User: The target is a Flavobacteriaceae 3-hydroxyacyl-[acyl-carrier-protein] dehydratase: MLTDFYQTERYQLHEGVLNATVKLNPQHDIFKGHFPNNPVMPGVCMLQIFKELSEQGLNKKLFIKECSNVKFMALINPETHSVLDIVIGISETEEGFKIKASATFDTITALKVSALLREQL

The starting antibody Fv is: VH: QVQLVQSGAEVKKPGASVKVSCKAFGYTFIDYVIHWVRQAPGQGLEWVGWIIPLLDLKRYAQKFQGRVTMTRDTSISTAYMELSRLRSDDTAVYYCARQVALGYLNFIEYWGQGTMVTVSS VL: DIQMTQSPSSVSASVGDRVTIACQASQSIDDDLNWYQQRPGKAPQLLIYKASSLHSGVPSRFSGSGSGTDFTLTINSLQPEDFATYYCQQNDDTRPTFGGGTKLEIK

Predicted structure:
Amino acid sequence: MLTDFYQTERYQLHEGVLNATVKLNPQHDIFKGHFPNNPVMPGVCMLQIFKELSEQGLNKKLFIKECSNVKFMALINPETHSVLDIVIGISETEEGFKIKASATFDTITALKVSALLREQL
Amino acid sequence: QVQLVQSGAEVKKPGASVKVSCKAFGYTFIDYVIHWVRQAPGQGLEWVGWIIPLLDLKRYAQKFQGRVTMTRDTSISTAYMELSRLRSDDTAVYYCARQVALGYLNFIEYWGQGTMVTVSS
Amino acid sequence: DIQMTQSPSSVSASVGDRVTIACQASQSIDDDLNWYQQRPGKAPQLLIYKASSLHSGVPSRFSGSGSGTDFTLTINSLQPEDFATYYCQQNDDTRPTFGGGTKLEIK
């Protein structure tokens, strides 16, 4: 869904732990609306990235059924901090895939999320 | 200029349902969180829930779980709140409101004009 | 859920007075506290975000302070337009809650 918004530069899923590095496109039209002359990464776009990375690793189309814990801890300015390190712990359960995800720039954790994803059939 | 325009006042009987709409103008609808907040006459503000239109992701206050449904139609930039099994203490003004961003800055910046829902026998 | 307790529930004051409104959270919310003003018949309007930052266009007679669990809104030299209801609101974990409100009335 997020066309040309980010590029995945590193990607590894090993024993339920996804490690990825993504580079944001600071020229993307989303940042013109968030905010003129002061670009800020929208938190909803971060949730979408976590979903898309999980879809890639699981080779499934997923939707976010619920978010249980969401904590935003720092602003991400895509012009100064365009490279994000993402860690997603993925556990398969009877209810779907539980994830615990974080995004970090320059050793600063900007976001932590716990969510339940389900396969979209 | 950001604007949220809500549907008109409703008068309902106990046991019925009401669906309030909130049409967004002047920004990219799917990129922001929409809250629903109500206020009974002479009472304080009470959070009902939020929806993230991009993800169709919702969170409801526990008090309303099982009676409220929040939806959206992205093609017309409109959010909806439906409250079922109405009772007299659901009489309130219902506001939709846009959060400035999902993230570190999390204040509610733009409010709709409010929709009065009256539940009387 | 994080409970927000406002005090007092109402206060009577005169133009020119200094008024302080308190807000207490049931657990630490760091500085993740917002203040809103609601005039009769109107939607709420943001005054202060992140405990102490004034929203654009808000007069400097308004100030906020606090962190953790205890927060205050102070209005110096009340004006006629300040007679309204004031709400604190936290959104630390994306489950926002509001205080009960403080109604500021003309003495």
């Amino acid at each position: 869904m997020l066309t040309d918004f980010y590029q995945t530069e590193r990607y590894q899923l090993h024993e339920g732990v996804l490690n990825a590095t993504v580079k944001l496109n600071p020229q993307h039209d989303i940042f013109k609306g968030h905010f003129p002359n002061n670009p800020v990464m929208p938190g909803v776009c971060m949730l979408q990235i976590f979903k898309e990375l999980s879809e890639q690793g699981l080779n499934k189309k997923l939707f976010i059924k619920e978010c249980s814990n969401v904590k935003f801890m720092a602003l991400i300015n895509p012009e100064t901090h365009s490279v994000l390190d993402i860690v997603i712990g993925i556990s398969e359960t009877e209810e779907g895939f539980k994830i615990k995800a974080s995004a970090t720039f320059d050793t600063i954790t900007a976001l932590k999320v716990s969510a339940l994803l389900r396969e979209q059939l | 200029q950001v604007q949220l325009v809500q549907s008109g006042a409703e008068v309902k009987k106990p046991g019925a349902s009401v669906k309030v709409s909130c049409k967004a103008f002047g920004y990219t609808f799917i990129d922001y969180v929409i809250h629903w907040v109500r206020q009974a006459p002479g009472q304080g503000l009470e959070w009902v829930g939020w929806i993230i239109p991009l993800l169709d992701l919702k969170r409801y206050a526990q008090k309303f779980q099982g009676r409220v449904t929040m939806t959206r139609d992205t093609s017309i930039s409109t959010a909806y709140m439906e409250l079922s099994r109405l009772r007299s203490d659901d009489t309130a003004v219902y506001y939709c409101a846009r959060q400035v961003a999902l993230g570190y800055l999390n204040f509610i910046e733009y409010w709709g004009q409010g929709t009065m829902v009256t539940v009387s026998s | 859920d994080i409970q927000m307790t406002q005090s007092p529930s109402s206060v009577s004051a005169s133009v020119g007075d200094r008024v302080t409104i308190a807000c207490q959270a049931s657990q630490s919310i760091d500085d993740d506290l917002n203040w809103y003003q609601q005039r009769p018949g109107k939607a709420p309007q943001l005054l202060i975000y992140k405990a102490s930052s004034l929203h654009s266009g808000v007069p400097s007679r308004f100030s906020g302070s606090g962190s953790g669990t205890d927060f205050t809104l102070t209005i110096n030299s009340l004006q006629p337009e300040d007679f309204a209801t004031y709400y604190c609101q936290q959104n630390d974990d994306t489950r926002p809650t509001f205080g009960g409100g403080t109604k500021l009335e003309i003495k």

How does it sit?

Model: Every structure and binding verdict here comes from computation, not experiment. H: and L: mark the antibody's heavy and light chains, target residues are unprefixed, and numbering is sequential along each chain.

In CDR-H2, H:I52, H:L55 and H:L57 cover a target helix (V44, L47, Q48) and strand (I64, E66), while H:R59 hydrogen-bonds to the C67 backbone. CDR-H1 meets H34, and CDR-H3 reaches G43 and the F72–L75 loop. L:D92 forms a salt bridge with K71.

User: What do H:D31→L and H:A101→F do together?

Model: They are predicted to strengthen binding greatly, and this mutant becomes the parent sequence. H:D31 touched only H34, whereas leucine also reaches I30 and P42. H:F101 grazes P42 and G43, where alanine had no steady contact. H:L54 gains C45, though H:Y32 loses its hydrogen bonds. Extra nonpolar burial may explain the gain, but neither mutation can be credited alone.

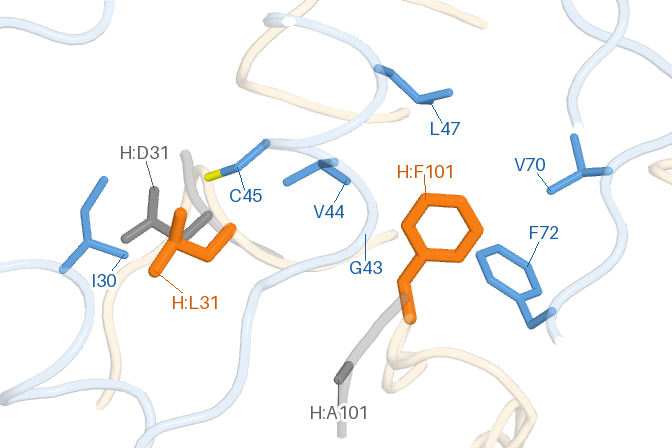
H:D31→L and H:A101→F near I30, G43 and F72, with old side chains gray, new ones orange and target residues blue. Here and below, any dashes link polar atoms that lie close in one sampled model; the text follows the consensus of the predictions, so the two can differ.

User: What about H:Y32→V?

Model: It is predicted to be tolerated, without gain, so the parent sequence stays. Tyrosine lay against H34, while the shorter valine only brushes V44. A new salt bridge from L:D32 to K71 may offset losses, including H:R59's hydrogen bond.

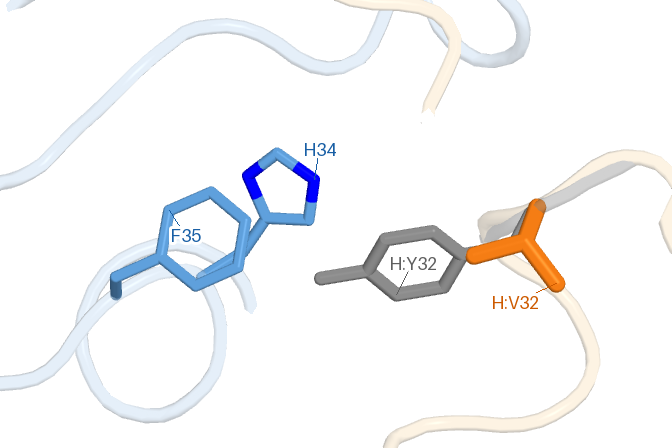
H:Y32→V beside target H34 and F35.

User: And H:Y104→E, in CDR-H3?

Model: Predicted binding is about unchanged, and the mutation is not kept. The ring lay along F72, M73, A74 and L75, whereas glutamate scarcely reaches F72. That packing appears dispensable in this parent sequence.

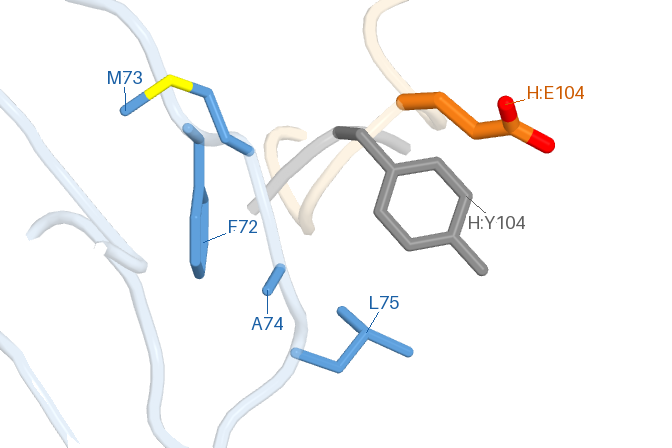
H:Y104→E beside target F72 through L75.

User: How about H:L57→S with H:L105→V?

Model: The pair is predicted to be severely damaging. H:L57 rested on I64 and E66, while H:L105 has no steady contact in the parent sequence. The mutant cannot be placed reliably. Losing leucine's cover of the strand is a plausible cause, but the mutations are not separated.

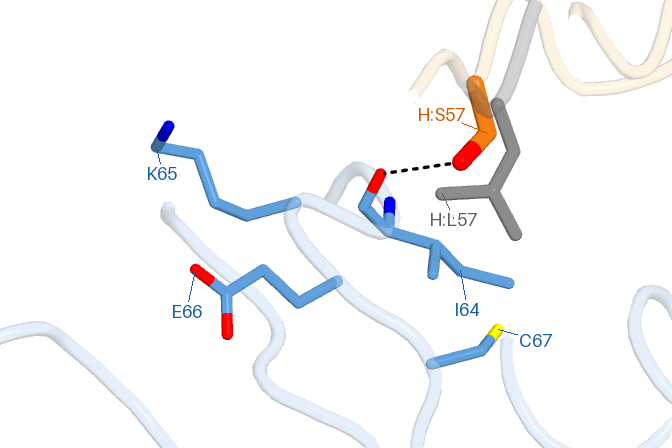
H:L57→S beside target I64 through C67.

User: What does H:I52→R do?

Model: It is predicted to weaken binding sharply. Isoleucine sat against V44, and no dependable pose emerges with arginine. A long, charged side chain probably suits this nonpolar spot poorly.

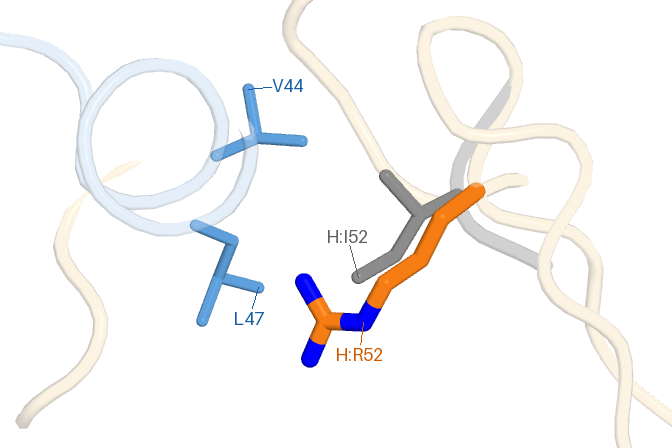
H:I52→R near target V44 and L47.

User: And H:L105→F?

Model: This is predicted to be advantageous and joins the parent sequence. Neither side chain steadily touches the target. Elsewhere, H:L102 gains a backbone hydrogen bond with G43 and H:I30 meets M1, while contacts with C45 and A74 and H:R59's hydrogen bond go. The ring may act indirectly, by adjusting CDR-H3.

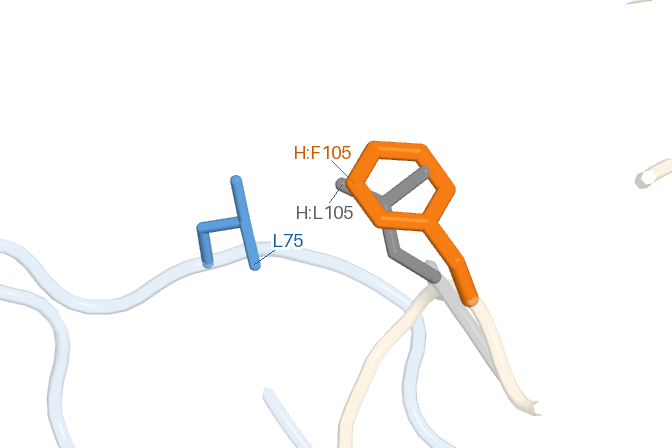
H:L105→F near target L75.

User: What about H:Y32→E with H:F105→L?

Model: Binding is predicted to weaken, so both are dropped. Glutamate hydrogen-bonds to H34 where tyrosine packed, H:L31 shifts partners, and position H:105 still lacks steady contact. Undoing the favorable phenylalanine could account for the decline, leaving glutamate's own effect unclear.

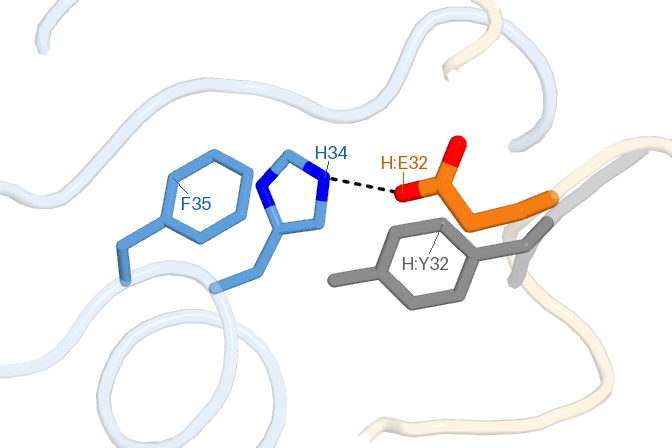
H:Y32→E beside target H34 and F35.

User: How does H:L55→P fare?

Model: A large loss of binding is predicted. Leucine bridged helix and strand through L47, Q48 and I64, and the mutant has no trustworthy pose. Proline probably cannot span that gap and may distort CDR-H2.

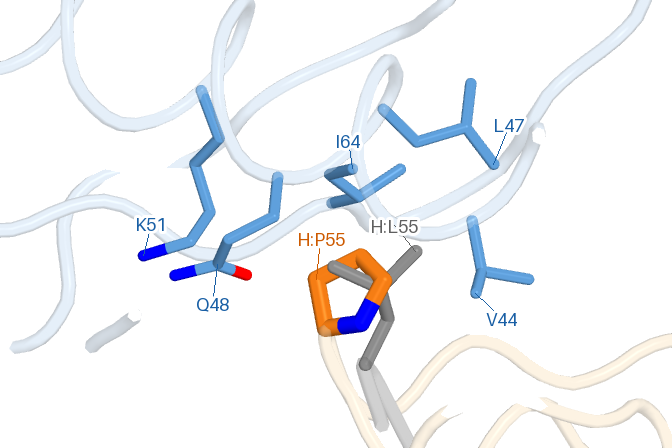
H:L55→P near target L47, Q48 and I64.

User: And H:L55→S with H:F105→M?

Model: Together they are predicted to be highly damaging. Serine loses L47 and only skims Q48 and I64. H:M105, like phenylalanine, makes no steady contact, and H:L102's bond to G43 disappears. Serine seems too small and polar, although either mutation could contribute.

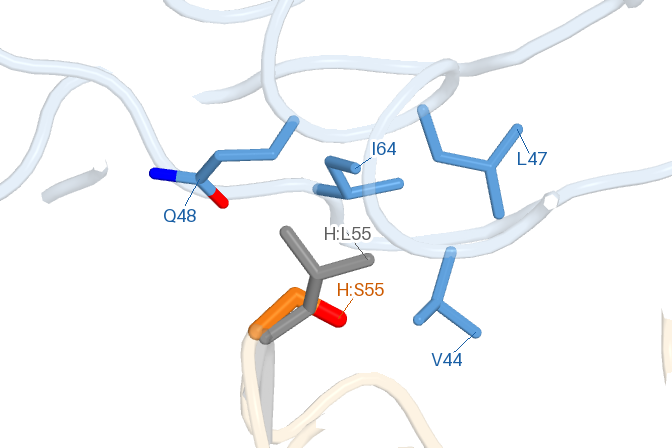
H:L55→S near target L47, Q48 and I64.

User: What happens with H:L54→K?

Model: It is predicted to weaken binding greatly. Lysine keeps leucine's contact with V44 and adds Q48, so lost contacts do not explain this. Partly burying a charge against the helix may be the cost.

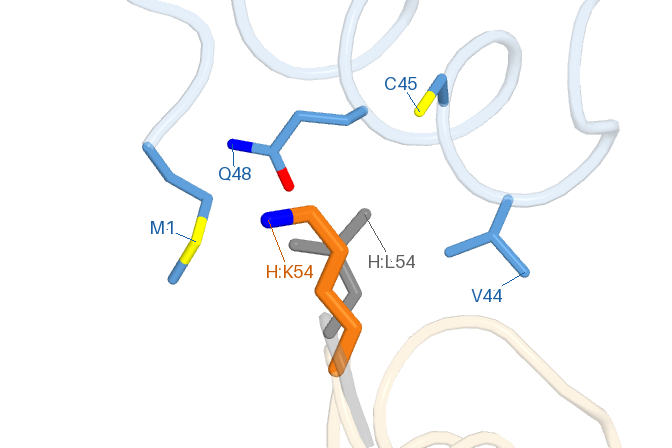
H:L54→K near target V44, C45 and Q48.

User: And H:L55→K?

Model: Heavy damage to binding is predicted. Leucine nestled among L47, Q48 and I64, but the lysine mutant cannot be positioned with confidence. This largely nonpolar patch presumably offers little to compensate a charge.

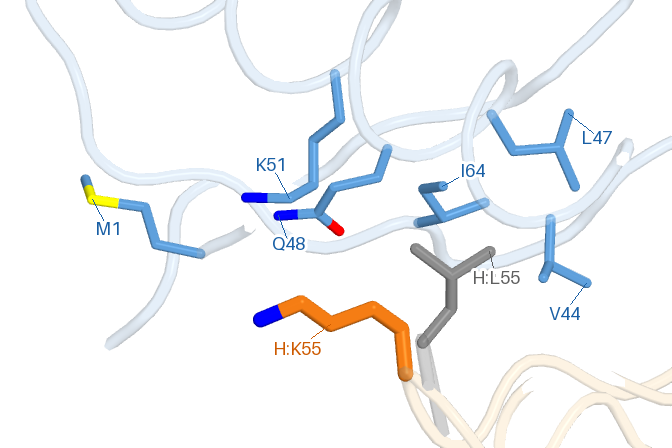
H:L55→K near target L47, K51 and I64.

User: What about H:I52→W with H:F105→Y?

Model: The combination is predicted to weaken binding severely. H:I52 touched V44, H:F105 had no steady partner, and the mutant's placement is uncertain. Tryptophan may crowd the helix, but tyrosine cannot be ruled out.

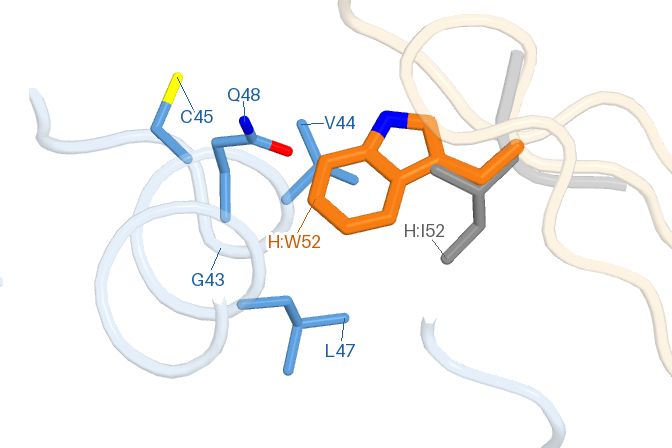
H:I52→W near target G43, V44 and L47, with the mutant laid onto the parent sequence's pose.

User: How does H:L55→M fare?

Model: Methionine is predicted to be tolerated but no better, so leucine stays. It keeps L47 and Q48 and trades I64 for V44, while H:I30 leaves M1. Compared with proline, serine and lysine, it suggests this site needs a fairly long, nonpolar side chain.

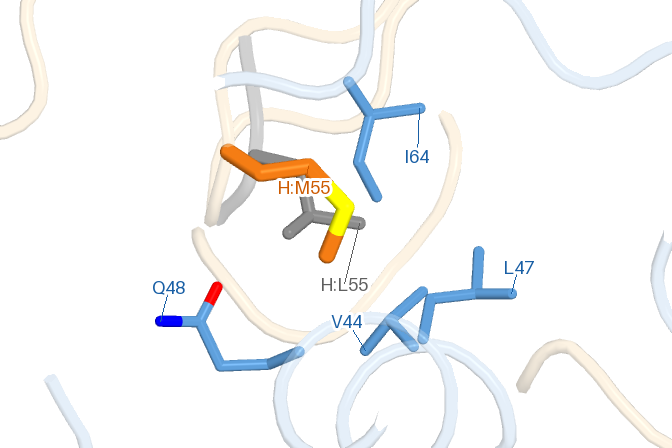
H:L55→M among target V44, L47, Q48 and I64.

User: And H:I30→F with H:L54→K?

Model: This mutant is predicted to be damaging. Phenylalanine loses isoleucine's contact with M1, and lysine again touches V44 and Q48. The decline is milder than with lysine alone, so phenylalanine may compensate, though the contacts do not show how.

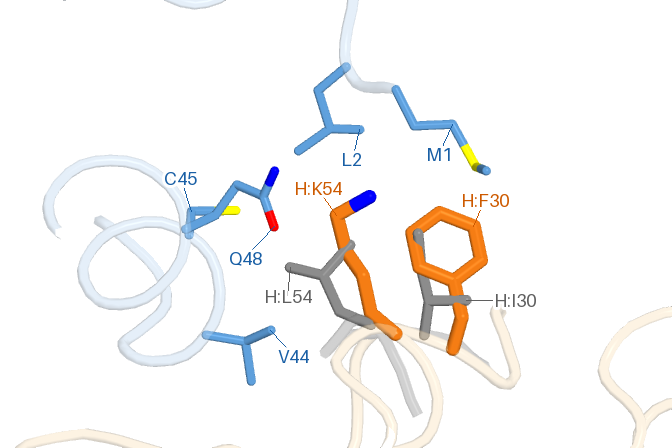
H:I30→F and H:L54→K near target M1, V44 and Q48.

User: What does H:L102→S do?

Model: It is predicted to strengthen binding and enters the parent sequence. Leucine lay against G43, V44 and F72, with a backbone hydrogen bond to G43. Serine instead bonds to the M41 backbone, while H:F101 leaves H34 and F35 and takes over the G43 bond. A small polar residue may let CDR-H3 reseat against exposed target backbone.

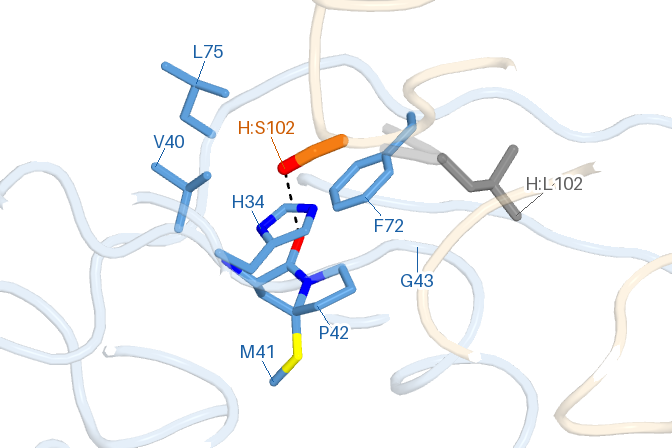
H:L102→S near target M41, G43 and F72, with the old binder laid onto the new pose.

User: And H:Y104→F?

Model: This is predicted to be very damaging and is not kept. Tyrosine touched L75, whereas phenylalanine moves to G43, L47 and V70. Without its hydroxyl, the ring may favor a nonpolar site and disturb CDR-H3. Glutamate's tolerance fits a preference for polarity, though that was in an earlier parent sequence.

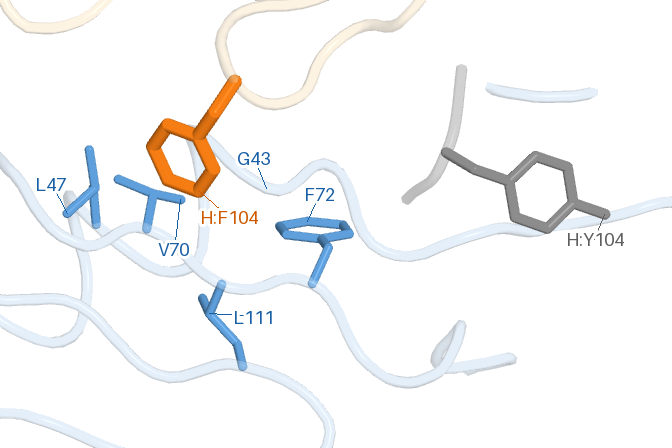
H:Y104→F near target G43, L47 and V70, with the old binder laid onto the new pose.

User: Which design ranks highest overall?

Model: The one carrying H:D31→L, H:A101→F, H:L102→S and H:L105→F: VH: QVQLVQSGAEVKKPGASVKVSCKAFGYTFILYVIHWVRQAPGQGLEWVGWIIPLLDLKRYAQKFQGRVTMTRDTSISTAYMELSRLRSDDTAVYYCARQVFSGYFNFIEYWGQGTMVTVSS VL: DIQMTQSPSSVSASVGDRVTIACQASQSIDDDLNWYQQRPGKAPQLLIYKASSLHSGVPSRFSGSGSGTDFTLTINSLQPEDFATYYCQQNDDTRPTFGGGTKLEIK

It is predicted to bind far more strongly than the start, with a confidently modelled interface.

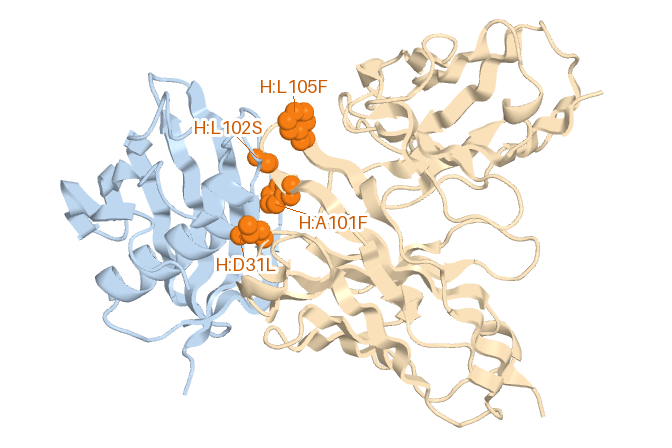
The final complex, with the target pale blue, the binder pale orange and side chains differing from the start as orange spheres.

User: What does this target want from a binder?

Model: The predictions favor medium-sized nonpolar side chains in CDR-H2, covering V44, C45, L47 and I64. That means isoleucine at H:52, leucine at H:54, leucine or methionine at H:55, and probably leucine at H:57.

In CDR-H3, they favor serine at H:102 bonding to target backbone, tyrosine at H:104, and phenylalanine at H:105, which touches L75 in the final model. H:L31 and H:F101 are favored as a pair, meeting I30 and the G43, V70 and F72 patch respectively. L:D32 and L:D92 pair with K71, though no mutant tests them, and H:32 tolerates valine.

The predictions argue against positive charge at H:52, H:54 or H:55, proline at H:55, and phenylalanine at H:104 alongside H:S102. Paired mutations also cast doubt on serine at H:55 or H:57 and tryptophan at H:52.